Side-chain swaps in a minibinder for a sulfur carrier protein

The target was the molybdopterin synthase sulfur carrier subunit from Archelosauria.

Target sequence: MFAIICHPHALWGLSPRENLAVKVPRSLTAALRQVSVLYFARSAELAGLRSEALWVPRQVTARQLWEEIVKAHPRLAVIRDQVVFAVRQEYVLLGDQLLVLQPGDEVAIIPPISGG

Starting binder sequence: QSPEISAEELERVLKYIYKIAKNVKDPEKRRPLRPELRSYLKHYKKKAKSPEARRLIEAILSL

Here is the predicted structure of the unmutated complex.
Amino acid sequence: MFAIICHPHALWGLSPRENLAVKVPRSLTAALRQVSVLYFARSAELAGLRSEALWVPRQVTARQLWEEIVKAHPRLAVIRDQVVFAVRQEYVLLGDQLLVLQPGDEVAIIPPISGG
Amino acid sequence: QSPEISAEELERVLKYIYKIAKNVKDPEKRRPLRPELRSYLKHYKKKAKSPEARRLIEAILSL
């Protein structure tokens, strides 16, 4: 989901959509955070990798953060109700908990327990 | 397609879970693992072939 993250154009005067030349501005670092997402076991199998960097909105609920991750890896949707979610090495309830992300924050998708 | 996790990947998961659990300084705020995670660990304890993995699981379950 590229456009939702790029800019609130009112703050930075940027076009929210296009290619790399448009995205150089400081708004990318102000409105977005690049987080490190860690995948384990079943989650890594579904994602196809053990870790990656993702650009996400600075403020998101845990549910919205999960949705951003599933947009990158749609197969993860099958384990949504079974995943344990951790941010900055703290367990996070999947749902309405609001997160304020810092650059380099760590997000872990801890694998499902039952019922695949 | 095998449900079996490699010993290395299991250890990687367990070390991460243990690290999270240790970061909680107040023993009473070291929340019991969510039921889903606790069931997960009990399941993998039965399958763990590594003594290190079993000890990690026991340590986590004792919190």

Every structure and outcome here was computed, and none was measured.

The first mutant was R12E+R34Q+Y40S. In the binder's first helix, R12 hydrogen-bonded to the backbone of target Y39 and lay against target F40 and R50. In the second helix, R34 grazed target V84 and L93, while Y40 rested on target P112 and I113. Predicted binding was reduced, and the starting design remained the template. No reliable pose emerged. Glutamate might have seemed a better neighbour for target R50, but any gain was probably outweighed by lost packing at binder position 12 or 40.

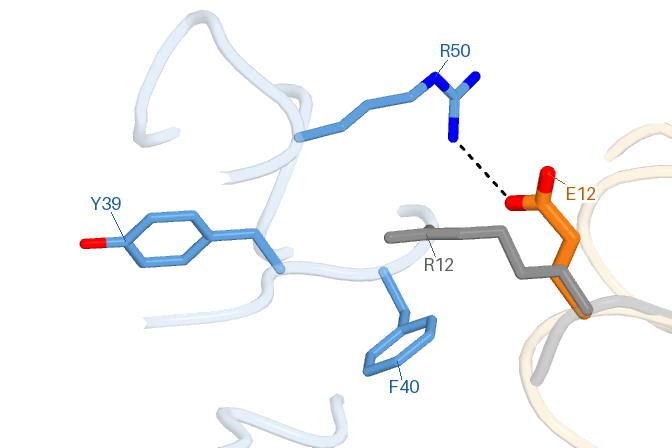
R12E near target Y39, F40 and R50, with the old side chain gray, the new one orange and target residues blue. Each close-up shows one of several predicted models, with close polar atoms joined by dashes; only those that persist from model to model count as bonds in the text.

Next came E9D+R34Y+E36A. E9, in the first helix, touched target A41 and hydrogen-bonded to its backbone; R34 had only marginal contacts and E36 no steady ones. Predicted binding was essentially unchanged, so the template stayed. D9 formed a salt bridge with target R50, and Y34 packed and hydrogen-bonded with target Y91. These gains may simply have offset the loss of contact with target A41.

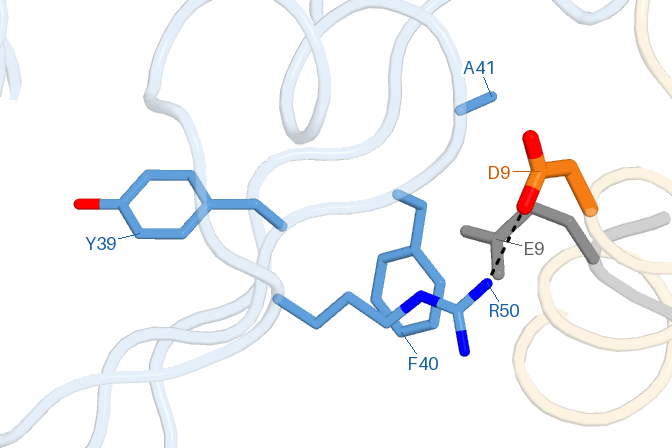
E9D beside target Y39, F40, A41 and R50.

V13K+I20L+R34H+L37V altered both helices. V13 sat on target F40, I20 on target Q89 and Y91, and L37 on target Y91, with R34 at the margin. The combination was predicted to be damaging and was dropped. It could not be docked with confidence. A charged lysine against a phenylalanine ring is a plausible cause, though the reshaped aliphatic side chains may also have fitted poorly.

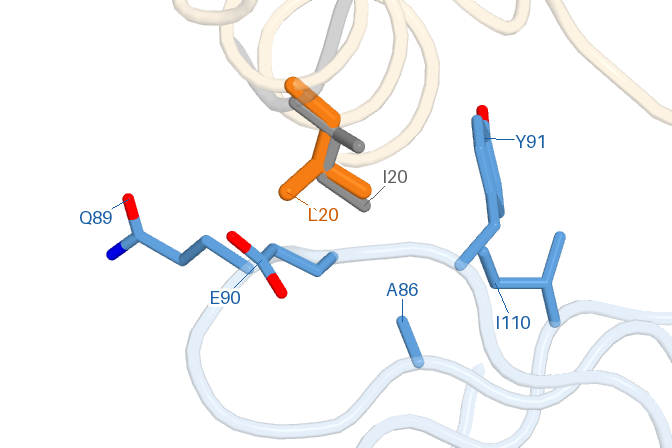
I20L, overlaid on the template's pose, with target A86, Q89, E90, Y91 and I110.

In P3G+K19R+E36R, only K19 of the first helix had a steady partner, target Q89. The modelled interface improved, and this mutant became the template. The binder shifted, and its I5 left target A41. G3 made no steady contact, R19 stayed on target Q89, and R36 brushed target V83, V84 and Y91. Reversing the charge near target D81 may have helped, but the swaps were not separated.

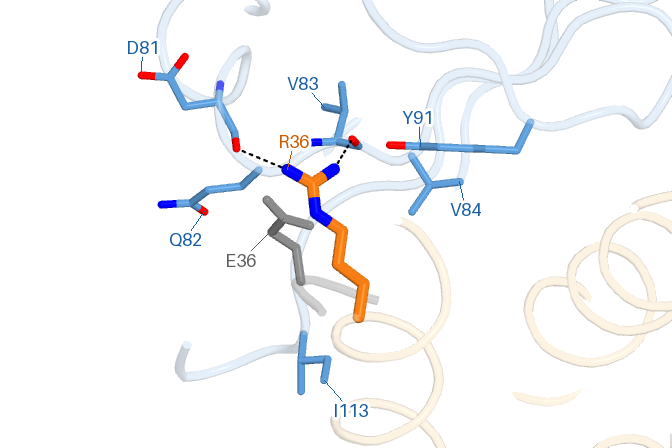
E36R among target D81, Q82, V83, V84, Y91 and I113.

R19M+K29Q+R36E+Y40K followed. R19 lay on target Q89, K29 grazed target E90, Y91 and Q97, and R36 had the light contacts just described. Y40 covered target P112 and I113 and hydrogen-bonded to the backbone of target P111. Predicted binding was greatly reduced, leaving no credible pose, and the template was kept. The starting design had accommodated E36, so suspicion falls more on lysine at 40, a charge facing a nonpolar loop.

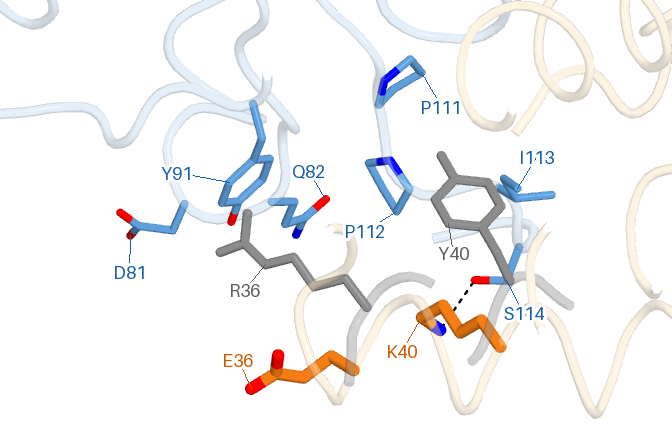
Y40K and R36E with target D81, Q82, Y91 and the P111 to S114 loop.

The mutant E9V+R12A+K29R changed the peripheral K29 and two neighbours in the first helix. E9 bound the backbone of target A41 and formed a salt bridge with target R50. R12 lay on target F40 and R50 and hydrogen-bonded to the backbone of target Y39 and R50. The modelled interface deteriorated sharply, and none of this was retained. No pose was dependable, probably because valine and alanine cannot make those side-chain hydrogen bonds.

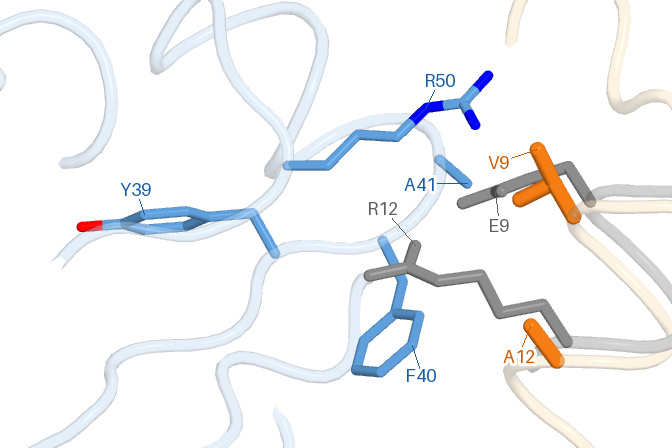
E9V and R12A facing target Y39, F40, A41 and R50.

Y40I+H43G changed the end of the second helix, where Y40 met target P111, P112 and I113, and the following loop, where H43 skimmed target I113 and S114. The pair was predicted to be strongly advantageous and became the template. I40 packed against target V84, P111 and P112, while G43 only grazed target I113. Binder R36 settled onto target V84, and binder Y44 reached target A41 and the P111 backbone. A compact, branched side chain probably suited this nonpolar patch, although the glycine may have helped by freeing the loop.

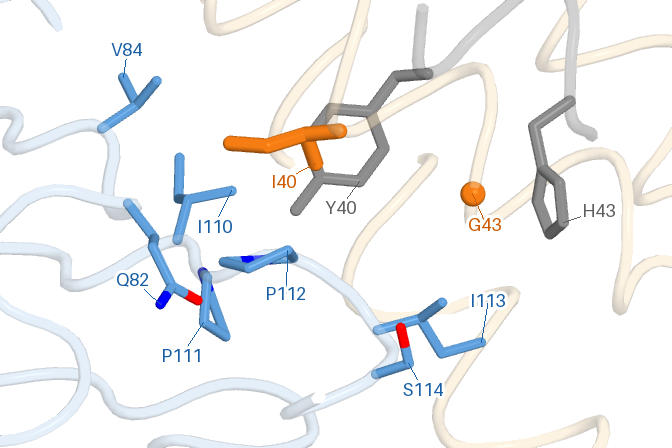
Y40I and H43G with target Q82, V84 and I110 to S114.

Y44V was made alone. The tyrosine, in that same binder loop, touched target A41 and I113 and hydrogen-bonded to the backbone of target P111. Predicted binding improved, and V44 entered the template. Valine kept only the contact with target I113, and binder R36 lost a hydrogen bond to the target D81 backbone. However, binder V13 now packed against target I113, and binder I40 formed a backbone-to-backbone hydrogen bond with it. The smaller side chain apparently let the target loop nestle closer.

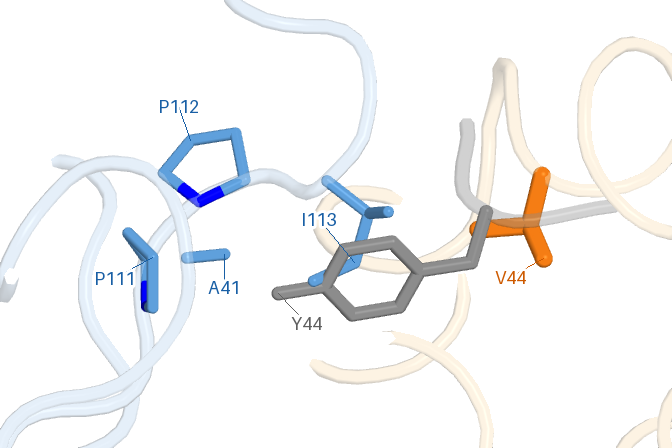
Y44V near target A41, P111, P112 and I113.

Q1Y+Y16E+R19Q+L33M included the first helix's Y16, which spread across target L38, F40, E106, A108 and I110 and hydrogen-bonded to that E106. Q1 grazed target E45, R19 touched target Q89, and L33 touched target Y91. The set was predicted to be very damaging and was discarded. No trustworthy pose was found. Y16E is the likeliest cause, since it removed a ring from a largely hydrophobic surface and put an acid beside target E106.

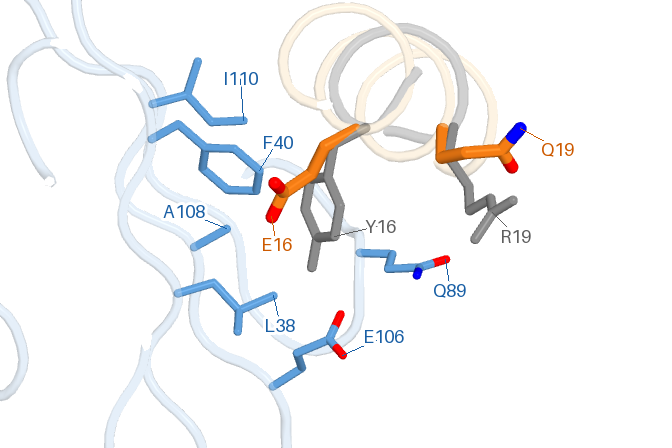
Y16E and R19Q, overlaid on the template's pose, with target L38, F40, Q89, E106, A108 and I110.

Then came G3N+R12Y+N23E+I40W. G3 lightly touched target E45, R12 held target Y39, F40 and R50, N23 hydrogen-bonded to the backbone of target Q89, and I40 fitted against target V84 and P111 to I113. Predicted binding fell steeply, so the template stood. The binder had no reliable placement. Tryptophan may have been too bulky at 40, and glutamate at 23 cannot donate a hydrogen bond as asparagine does; losing R12 could also have mattered.

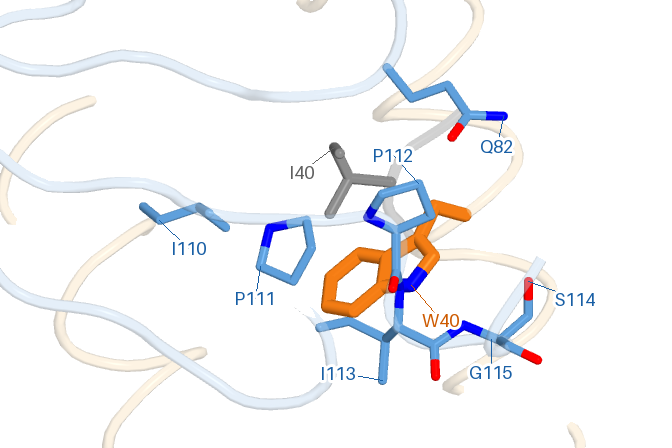
I40W, overlaid on the template's pose, with target Q82 and I110 to G115.

P32L replaced a second-helix proline that touched target L93. This swap was predicted to be advantageous and was carried forward. L32 kept the same partner, binder I20 gained target V84, and binder E9 stopped packing against target A41. Leucine offers more nonpolar surface and, unlike proline, a backbone NH for the helix, either of which might explain the gain.

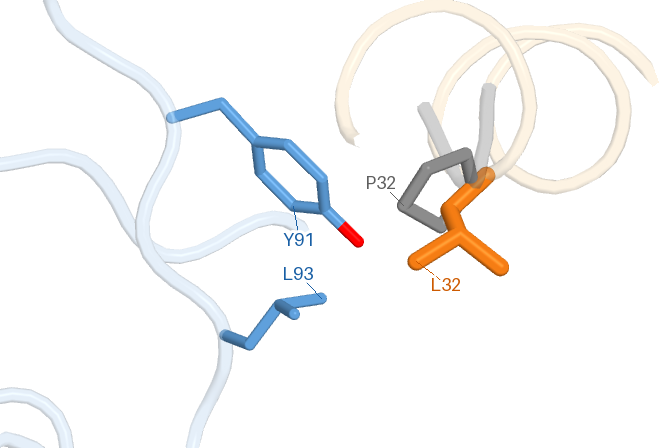
P32L beside target Y91 and L93.

S2P+V44Y+K46A changed three loop residues, of which only V44 had a steady contact, with target I113. The mutant was predicted to be tolerated but did not replace the template. Y44 regained target A41 and the P111 backbone, and binder K47 reached target I113. In exchange, binder V13 lost its packing with target I113 and binder I40 its backbone bond to it. P2 and A46 had no steady partners.

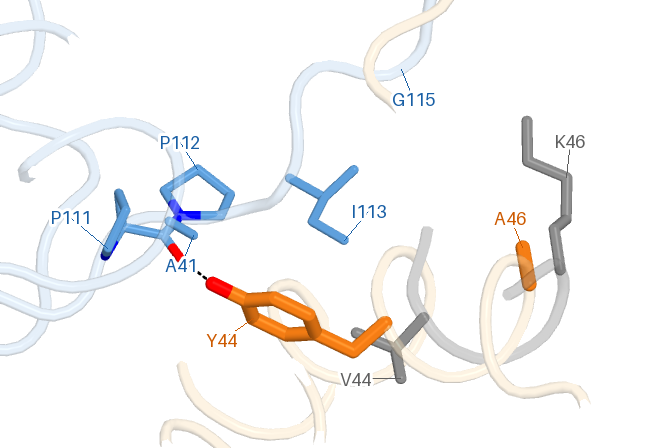
V44Y and K46A with target A41, P111, P112, I113 and G115.

E4S+V44Y paired the same swap at V44, which lay on target I113, with one at E4, which had no steady contact. Here the modelled interface deteriorated, and the template was retained. S4 grazed target E45. Y44 touched target I113 and bonded to the P111 backbone, with the same exchanges around target I113 as before, but it missed target A41, and binder R12 lost its bond to target Y39. Tyrosine thus seems to carry a cost that its surroundings only sometimes offset.

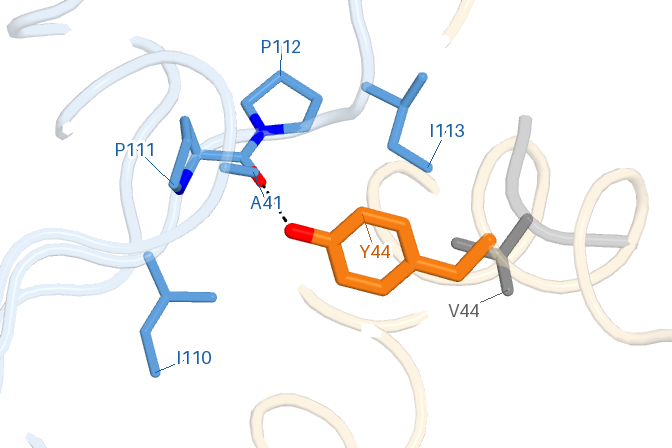
V44Y with target A41 and I110 to I113.

In V24A+K29M+E52L+E58D, the loop residue V24 grazed target Y91, and K29 hydrogen-bonded to that residue's backbone. E52 and E58, in the third helix, had no steady contacts. Predicted binding improved, giving a new template. M29 packed against target Y91 and binder I40 gained target I110, while the other new residues stayed off the interface. Methionine's flexible, nonpolar chain plausibly suited the tyrosine, though its contribution was not isolated.

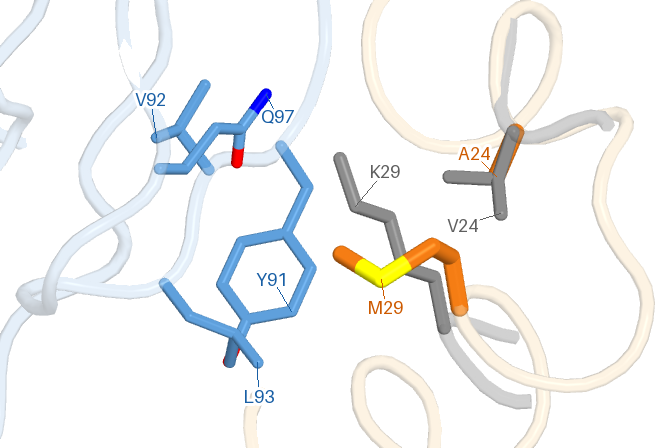
K29M and V24A near target Y91, V92, L93 and Q97.

L32I exchanged the leucine on target L93 for its isomer. Predicted binding was about the same, and leucine stayed. I32 touched both target Y91 and L93, binder M29 also reached target L93, and binder R36 lost its bond to the target D81 backbone. Either aliphatic shape seemed to serve here.

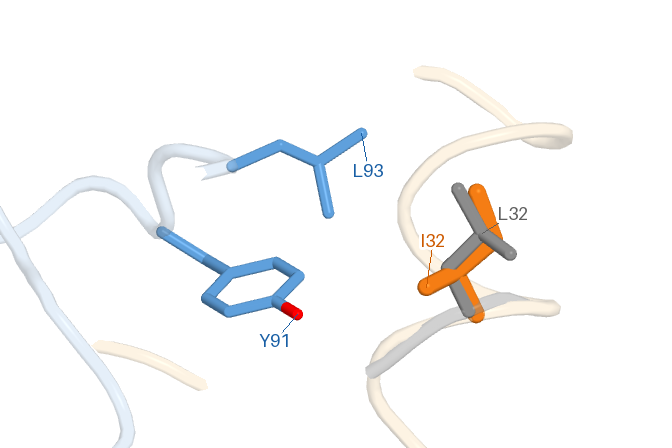
L32I next to target Y91 and L93.

A21V enlarged a first-helix residue with no steady target contact. It was predicted to be highly damaging and was not kept. V21 did not touch the target either, yet binder I40 lost target V84 and I110, and binder R36 lost the target D81 backbone. New contacts of binder I5 and E9 with target A41, and of binder M29 with target L93, did not compensate. Valine may have disturbed the packing of the binder's own helices.

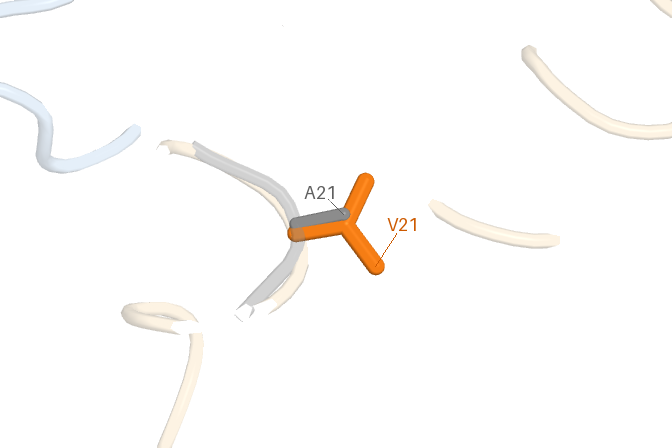
A21V, with no target residue close enough to be drawn.

R12K+R19I+M29I+L32F altered R12, with its hydrogen bonds to the backbone of target Y39 and R50, and three residues lying on target Q89, Y91 and L93, respectively. The modelled interface deteriorated markedly, and the template was left as it was. I19, I29 and F32 kept their partners, but K12 only grazed target F40. Binder Y16 gained target E106 and I110 as packing partners, while binder I40 lost target I110. This suggests that position 12 needed arginine's flat, hydrogen-bonding guanidinium group rather than just a positive charge.

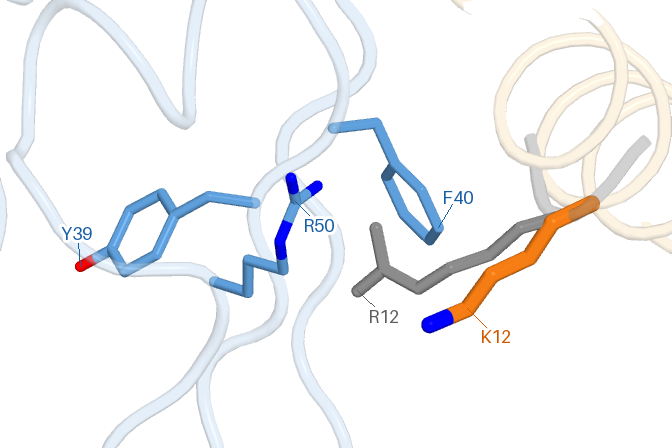
R12K with target Y39, F40 and R50.

The best design carried P3G+K19R+V24A+K29M+P32L+E36R+Y40I+H43G+Y44V+E52L+E58D. Its predicted binding was greatly improved over the start, and its interface was modelled with confidence.

Final binder sequence: QSGEISAEELERVLKYIYRIAKNAKDPEMRRLLRPRLRSILKGVKKKAKSPLARRLIDAILSL

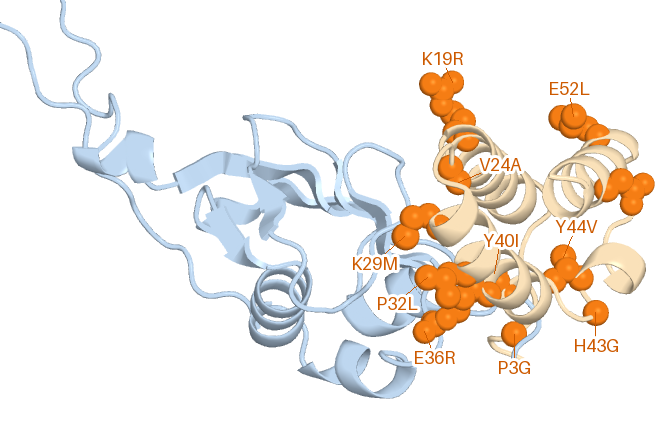
The final complex, with the target pale blue, the binder pale orange and side chains that differ from the start as orange spheres.

The predictions favored a nonpolar centre with hydrogen bonds around its edge. In the binder's first helix, V13, Y16, I17 and I20 covered the target surface that includes L38, F40, V84, A108 and I110, with binder Y16 also bonding to target E106. Binder E9 and R12 engaged the target backbone at Y39, A41 and R50, although aspartate was tolerated at 9. Every mutant lacking R12 fared worse, always with other swaps present. Binder R19 and N23 held target Q89, and binder R36 reached the backbone of target D81 and V83.

Against target Y91 and L93, the models favored methionine at binder position 29 and leucine or isoleucine at 32, alongside binder L33. Against the target loop from P111 to S114, they favored compact, branched side chains, isoleucine at 40 and valine at 44, in a design with glycine at 43. They argued against enlarging binder A21 and, less directly, against charges at 13 or 16 and a small polar, charged or very bulky residue at 40.